# Fitting a minibinder to a viral histone-like protein

How do you cover a greasy patch when charged groups sit all around it? That is the problem posed by this site on a viral histone-like protein from Pseudomonadota, where phenylalanine, leucine and valine lie among acidic, basic and hydroxyl-bearing side chains.

The target sequence, possibly one domain of the protein: MTKQQLIAILSEKTGSSKVDVLRFMDALEQTIREELVNGGELTLASTGKFKVKDTAARNGRNPKTGETVLIPAKRKVVFTPIKALKDAVAG

The starting design, a 68-residue minibinder: MEREVERIRRRAEEIARRTGSLFAELIAAHARILLRRIRRGEAERSPSFRRIIREFLETTPTFLRNLS

The two are predicted to dock like this:
């Protein structure tokens, strides 16, 4: 499903113009991006939660040499669906 | 600006509870993030954040009227 298709669906469901839906969608997308970049979360009660997972820096080993190497800290975006959604998809 | 966003949040949450509308849930979720950032003073420091708030305030009342 493309952004254009989603805008059309939301315009129909809300009875609002596609222009107003697009303005809302653009602001929402920017809000989500900024929130996740800052380590926050977004919960959609009927769908699931977006969040950022941090893995701390730690020491590892080079398997070839046995020498200690630094494994740097990492951040990634994770989406966790609610159980009801997972069950619906699985059938 | 904060009072207006808070009013929209409350109405969106009510509509979502009453109707199950996912779009009302999205509006409420957006409002909660905006309110947290406003309370941290970000609207005073960021013209781009003020623009996000303005777009939110200009579009959502019509959506909620149509969803109610």
């Amino acid at each position: 499903m493309t952004k254009q298709q989603l805008i059309a669906i939301l315009s129909e469901k809300t009875g609002s113009s596609k222009v107003d839906v697009l303005r809302f969608m653009d602001a929402l997308e920017q809000t989500i991006r900024e929130e996740l970049v800052n380590g926050g979360e977004l919960t959609l009660a009927s769908t699931g939660k977006f969040k950022v997972k941090d893995t701390a820096a730690r020491n590892g080993r080079n398997p070839k040499t046995g020498e200690t190497v630094l494994i740097p800290a990492k951040r990634k975006v994770v989406f966790t669906p609610i159980k009801a959604l997972k069950d619906a998809v699985a059938g | 600006m904060e009072r207006e966003v808070e009013r929209i949040r409350r109405r969106a949450e009510e509509i979502a509870r009453r109707t199950g509308s996912l779009f009302a849930e999205l509006i409420a979720a957006h409002a909660r993030i905006l309110l947290r950032r406003i309370r941290r003073g970000e609207a005073e420091r960021s013209p781009s954040f003020r623009r996000i708030i303005r777009e939110f305030l200009e579009t959502t009342p019509t959506f909620l009227r149509n969803l109610s």

Nothing here is measured: the structures are predicted, and every effect on binding is a computational judgment drawn from a model's assessment of the interface. Each candidate is made from the best design so far, called the parent, and compared with it.

## 1. F63M and R65E

In the binder's third helix, Phe63 rests against target Ser16, Asp20, Val21 and Phe24, while Arg65 has no lasting partner. The candidate draws about level in the prediction, so the parent stays. Met63 trades target Asp20 for Thr14, Glu65 finds no steady partner either, and binder Phe56 loses target Phe24. Methionine seems a workable nonpolar stand-in.

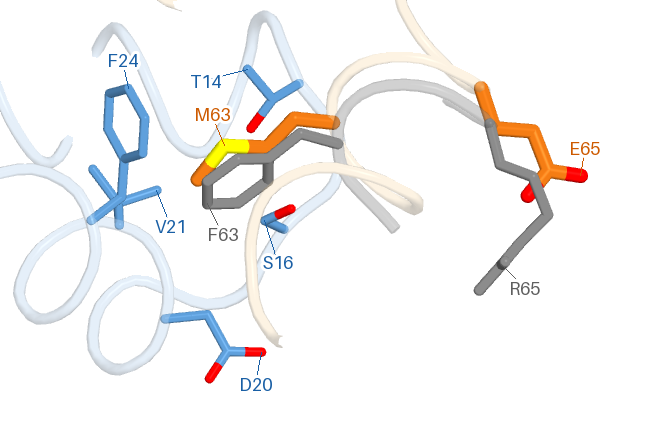
F63M and R65E near target Thr14, Ser16, Asp20, Val21 and Phe24, with old side chains gray, new ones orange and target residues blue. The close-ups each come from a single predicted structure, whose polar contacts are dashed; the description keeps to bonds found in a majority of the models.

## 2. E25W

Glu25, in the binder's second helix, hydrogen-bonds to the side chain and backbone of target Ser46. With tryptophan, the modelled interaction gets much weaker. No reliable pose emerges, probably because the bulky ring cannot accept hydrogen bonds as a carboxylate does.

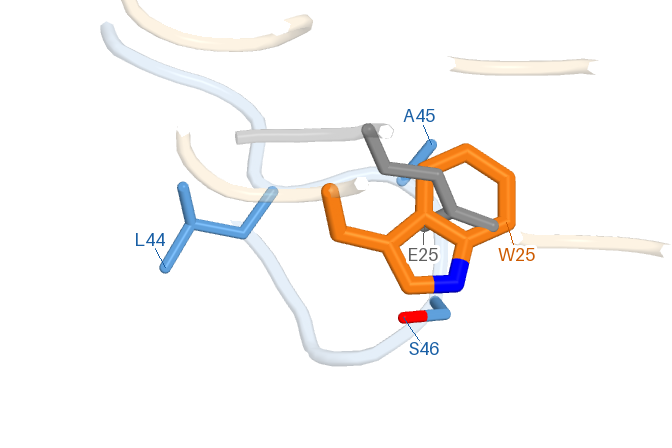
E25W beside target Leu44, Ala45 and Ser46.

## 3. R37S

Further along the second helix, binder Arg37 forms a salt bridge with target Glu34. Serine comes out behind in the prediction. The binder's placement becomes uncertain, plausibly because a short, neutral side chain cannot replace that charge pair.

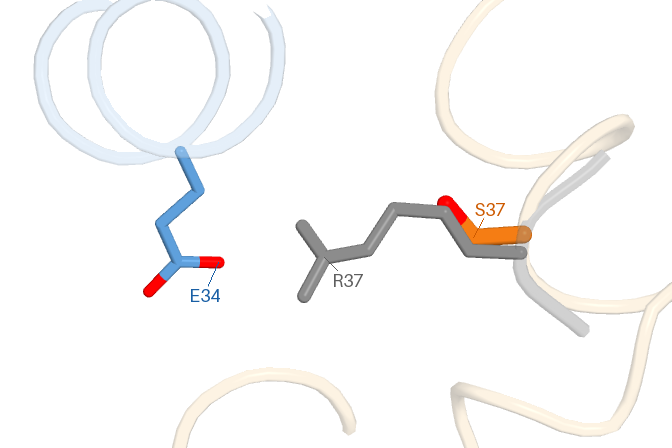
R37S with target Glu34.

## 4. R36L

Next door, binder Arg36 pairs with target Glu35. The substitution weakens the modelled interaction. There is no dependable pose to inspect, but leucine offers the acid no countercharge, which may explain the loss.

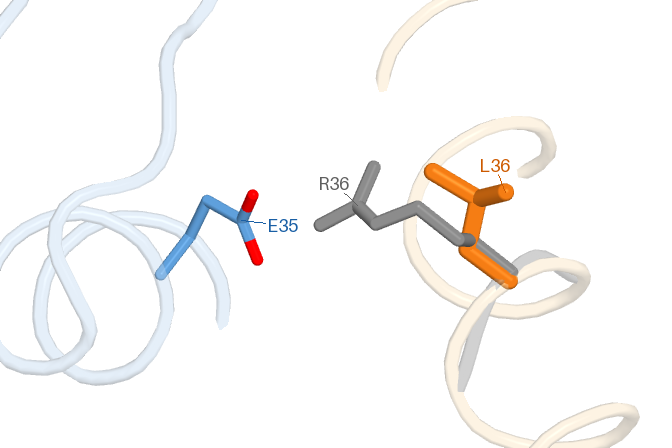
R36L with target Glu35.

## 5. F63R

Binder Phe63 touches both acidic Asp20 and nonpolar Val21 and Phe24 on the target. Arginine falls far behind in the prediction, with no convincing placement. The cost of burying a charge likely outweighs any attraction to the aspartate.

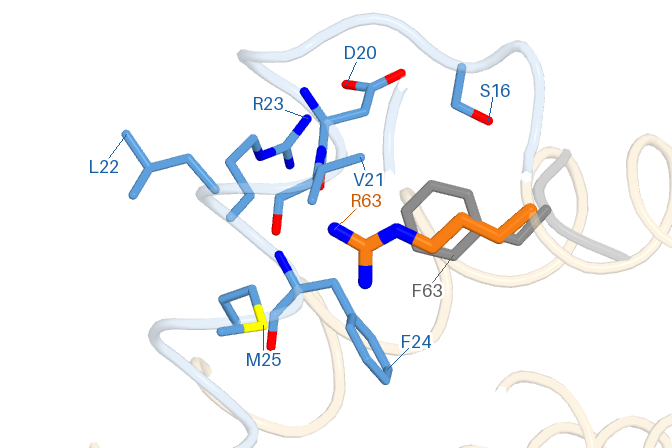
F63R laid onto the parent's pose, near target Ser16, Asp20, Val21 and Phe24.

## 6. F63H and N66R

This candidate changes binder Phe63, over target Val21 and Phe24, together with binder Asn66, which touches target Thr14 and hydrogen-bonds to its backbone. The modelled interaction becomes far weaker, and the pose is unresolved. A more polar ring or a lost hydrogen bond could be responsible, but the two substitutions cannot be separated.

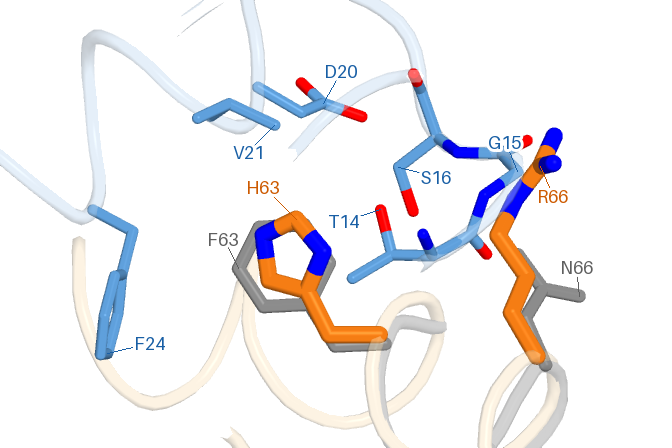
F63H and N66R laid onto the parent's pose, near target Thr14, Ser16, Val21 and Phe24.

## 7. F63K

Lysine now replaces binder Phe63 against target Ser16, Asp20, Val21 and Phe24. The prediction puts it far behind the parent, without a trustworthy pose. Since similarly flexible methionine is tolerated, charge is a likelier culprit than loss of the ring.

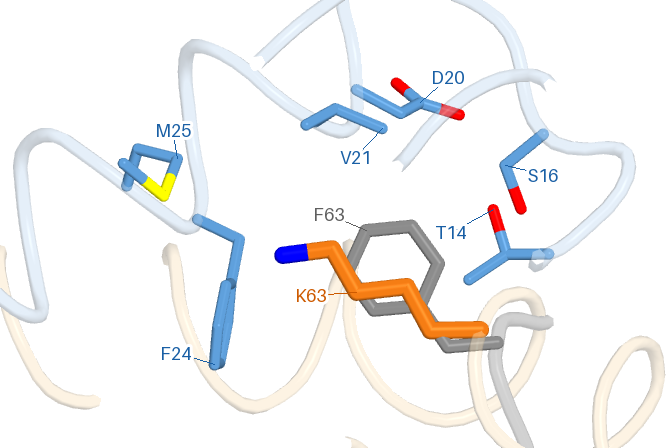
F63K laid onto the parent's pose, near target Ser16, Asp20, Val21 and Phe24.

## 8. F23Y

Phe23, in the binder's second helix, nestles against target Leu10, Thr14 and Phe24. Tyrosine makes the modelled interaction weaker and leaves the pose in doubt. Its only addition is a hydroxyl, which may be hard to satisfy in these largely nonpolar surroundings.

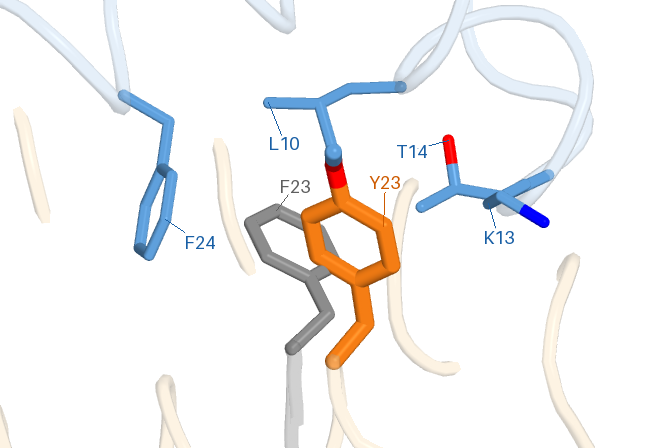
F23Y among target Leu10, Lys13, Thr14 and Phe24.

## 9. L67K

At the end of the third helix, binder Leu67 only grazes target Lys13 and Thr14. This candidate trails in the prediction, so the starting design remains the parent. No clear pose forms. Repulsion from the target's lysine is possible, but such slight contacts do not explain the result.

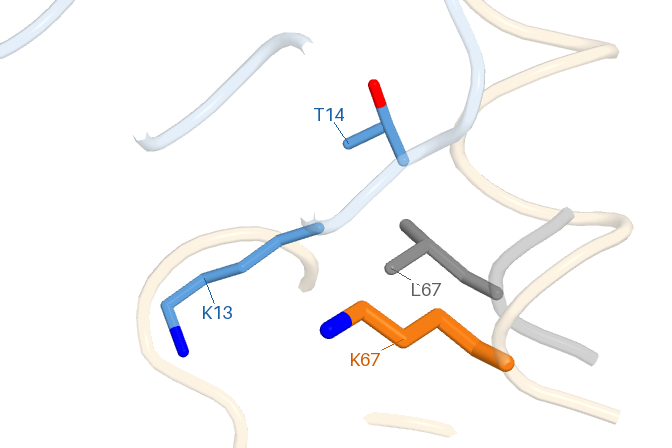
L67K near target Lys13 and Thr14.

## 10. H30F

Midway along the second helix, binder His30 lies against target Ala27, Leu28 and Thr31, hydrogen-bonding to the threonine. Phenylalanine comes out ahead in the prediction, and this candidate becomes the parent.

Phe30 gives up the hydrogen bond but keeps all three neighbors and reaches target Phe24. Elsewhere, binder Glu55 gains target Ala27, binder Thr59 shifts from target Arg23 to Phe24, and binder Phe56 loses that same ring. Better nonpolar coverage appears to be worth more here than the hydrogen bond.

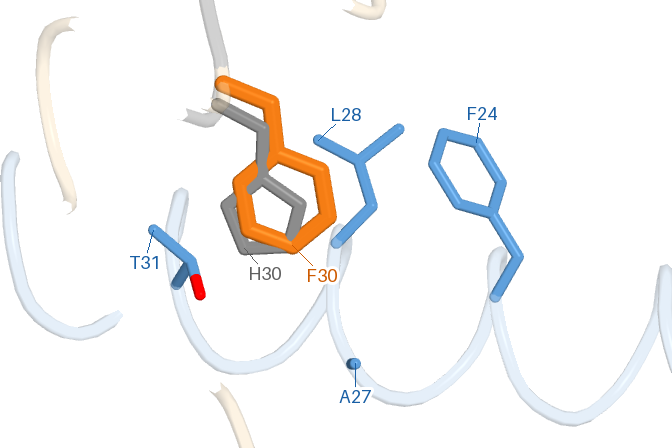
H30F against target Phe24, Ala27, Leu28 and Thr31.

## 11. E25H and E58T

Binder Glu25 hydrogen-bonds to target Ser46, while Glu58, in the binder's third helix, forms a salt bridge with target Arg23. Replacing both weakens the modelled interaction, and neither change is kept.

His25 has no persistent contact, and Thr58 only brushes the arginine. Binder Ile33 and Phe56 pick up target Leu42 and Phe24 respectively, while binder Glu55 loses target Ala27. The added packing apparently cannot offset the lost polar links, though either substitution could dominate.

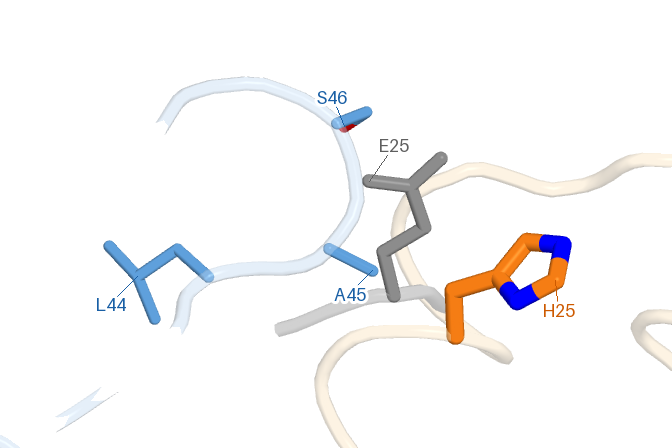
E25H beside target Leu44, Ala45 and Ser46.

## 12. F23M

The ring of binder Phe23 spans target Leu10, Thr14 and Phe24. Methionine leaves the prediction essentially unchanged, and the parent is retained. Met23 loses the leucine but holds the other two contacts. Alongside tyrosine, this suggests that nonpolar character matters more here than aromaticity.

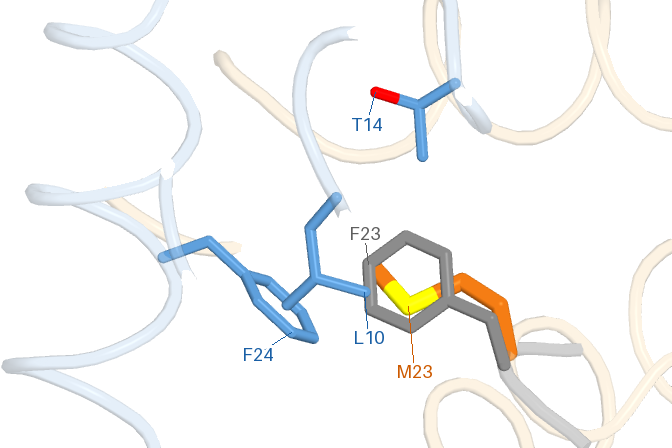
F23M among target Leu10, Thr14 and Phe24.

## 13. R36K

Lysine replaces binder Arg36, the salt-bridge partner of target Glu35. The modelled interaction gets stronger, and the substitution joins H30F in the parent. Lys36 makes the same bridge. Given the leucine result, positive charge seems important, but the contacts do not show why lysine is preferred.

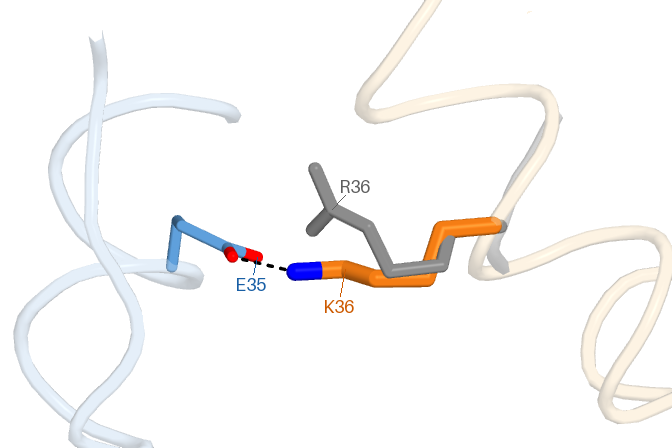
R36K with target Glu35.

## 14. F30L

Binder Phe30 covers target Phe24, Ala27, Leu28 and Thr31. Leucine lands behind in the prediction, so phenylalanine stays. Both Leu30 and binder Glu55 lose touch with target Ala27, although binder Phe56 regains target Phe24. The broad ring probably fills this surface better than a smaller, branched side chain.

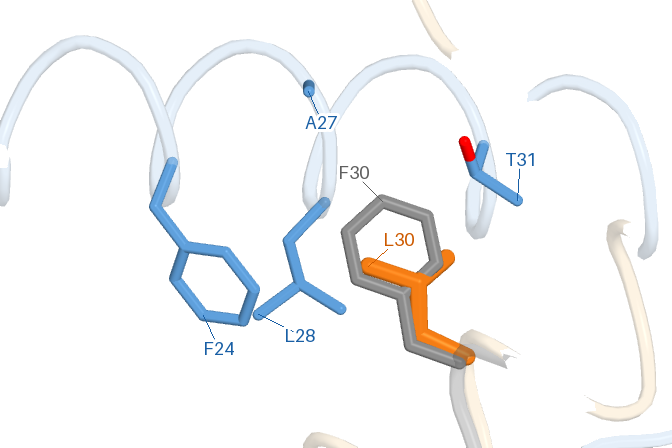
F30L against target Phe24, Ala27, Leu28 and Thr31.

## 15. S48E

Early in the third helix, binder Ser48 makes glancing contact with target Gln30. The prediction is roughly a tie, and the substitution is not carried forward. Glu48 has no consistent partner, as might be expected at the edge of an interface.

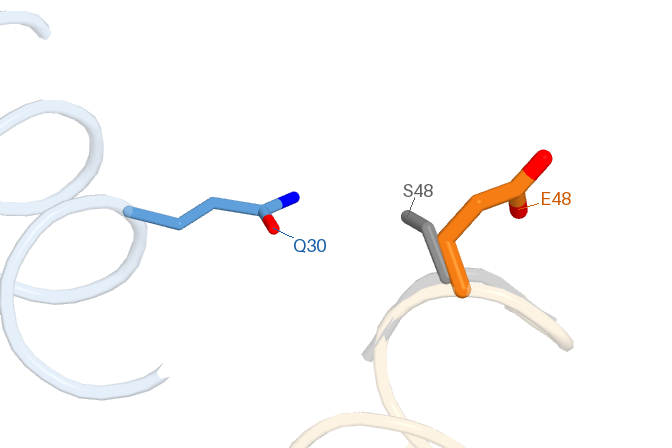
S48E near target Gln30.

## 16. L26V and T59L

In the parent, second-helix Leu26 touches target Leu28, and third-helix Thr59 meets target Asp20 and Phe24. Together the substitutions come out ahead in the prediction, and both are kept.

Val26 holds the same contact, while Leu59 adds target Arg23. Binder Arg32 gains a hydrogen bond to the backbone of target Thr43, and binder Glu55 stops packing against target Arg23 and Ala27 but retains its salt bridge. Leucine may add nonpolar coverage while the smaller valine lets the helix settle, but neither can be credited alone.

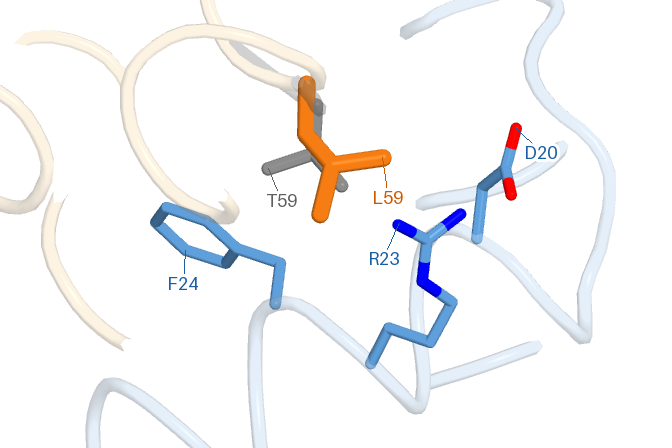
T59L against target Asp20, Arg23 and Phe24.

## What this target wants from a binder

The best design carries L26V, H30F, R36K and T59L. It comes out far ahead of the start in the prediction, with a confidently modelled interface.

Its sequence: MEREVERIRRRAEEIARRTGSLFAEVIAAFARILLKRIRRGEAERSPSFRRIIREFLELTPTFLRNLS

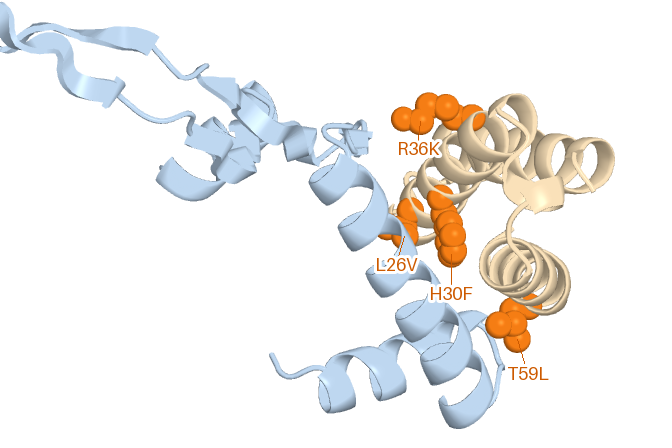
The final complex, with the target pale blue, the binder pale orange and side chains that differ from the start as orange spheres.

The predictions favor a nonpolar center built around target Phe24, which binder positions 23, 27, 30, 59, 60 and 63 all touch. Phenylalanine is the best residue tried at 30, while 23 and 63 appear to accept either phenylalanine or methionine. Val26 and Leu59 are favored as a pair.

Around that center, the predictions favor matched polar partners. Binder Lys36 and Arg37 face target Glu35 and Glu34, and binder Glu25 accepts hydrogen bonds from the target loop at Ala45 and Ser46. Binder Glu55 and Glu58 pair with target Arg23, and binder Arg32 and Asn66 bond to the target backbone, though these four are not tested individually.

On the binder, the predictions argue against positive charge at 63 or 67, a tyrosine hydroxyl at 23, a bulky ring replacing the acid at 25, and removing the charge at 36 or 37.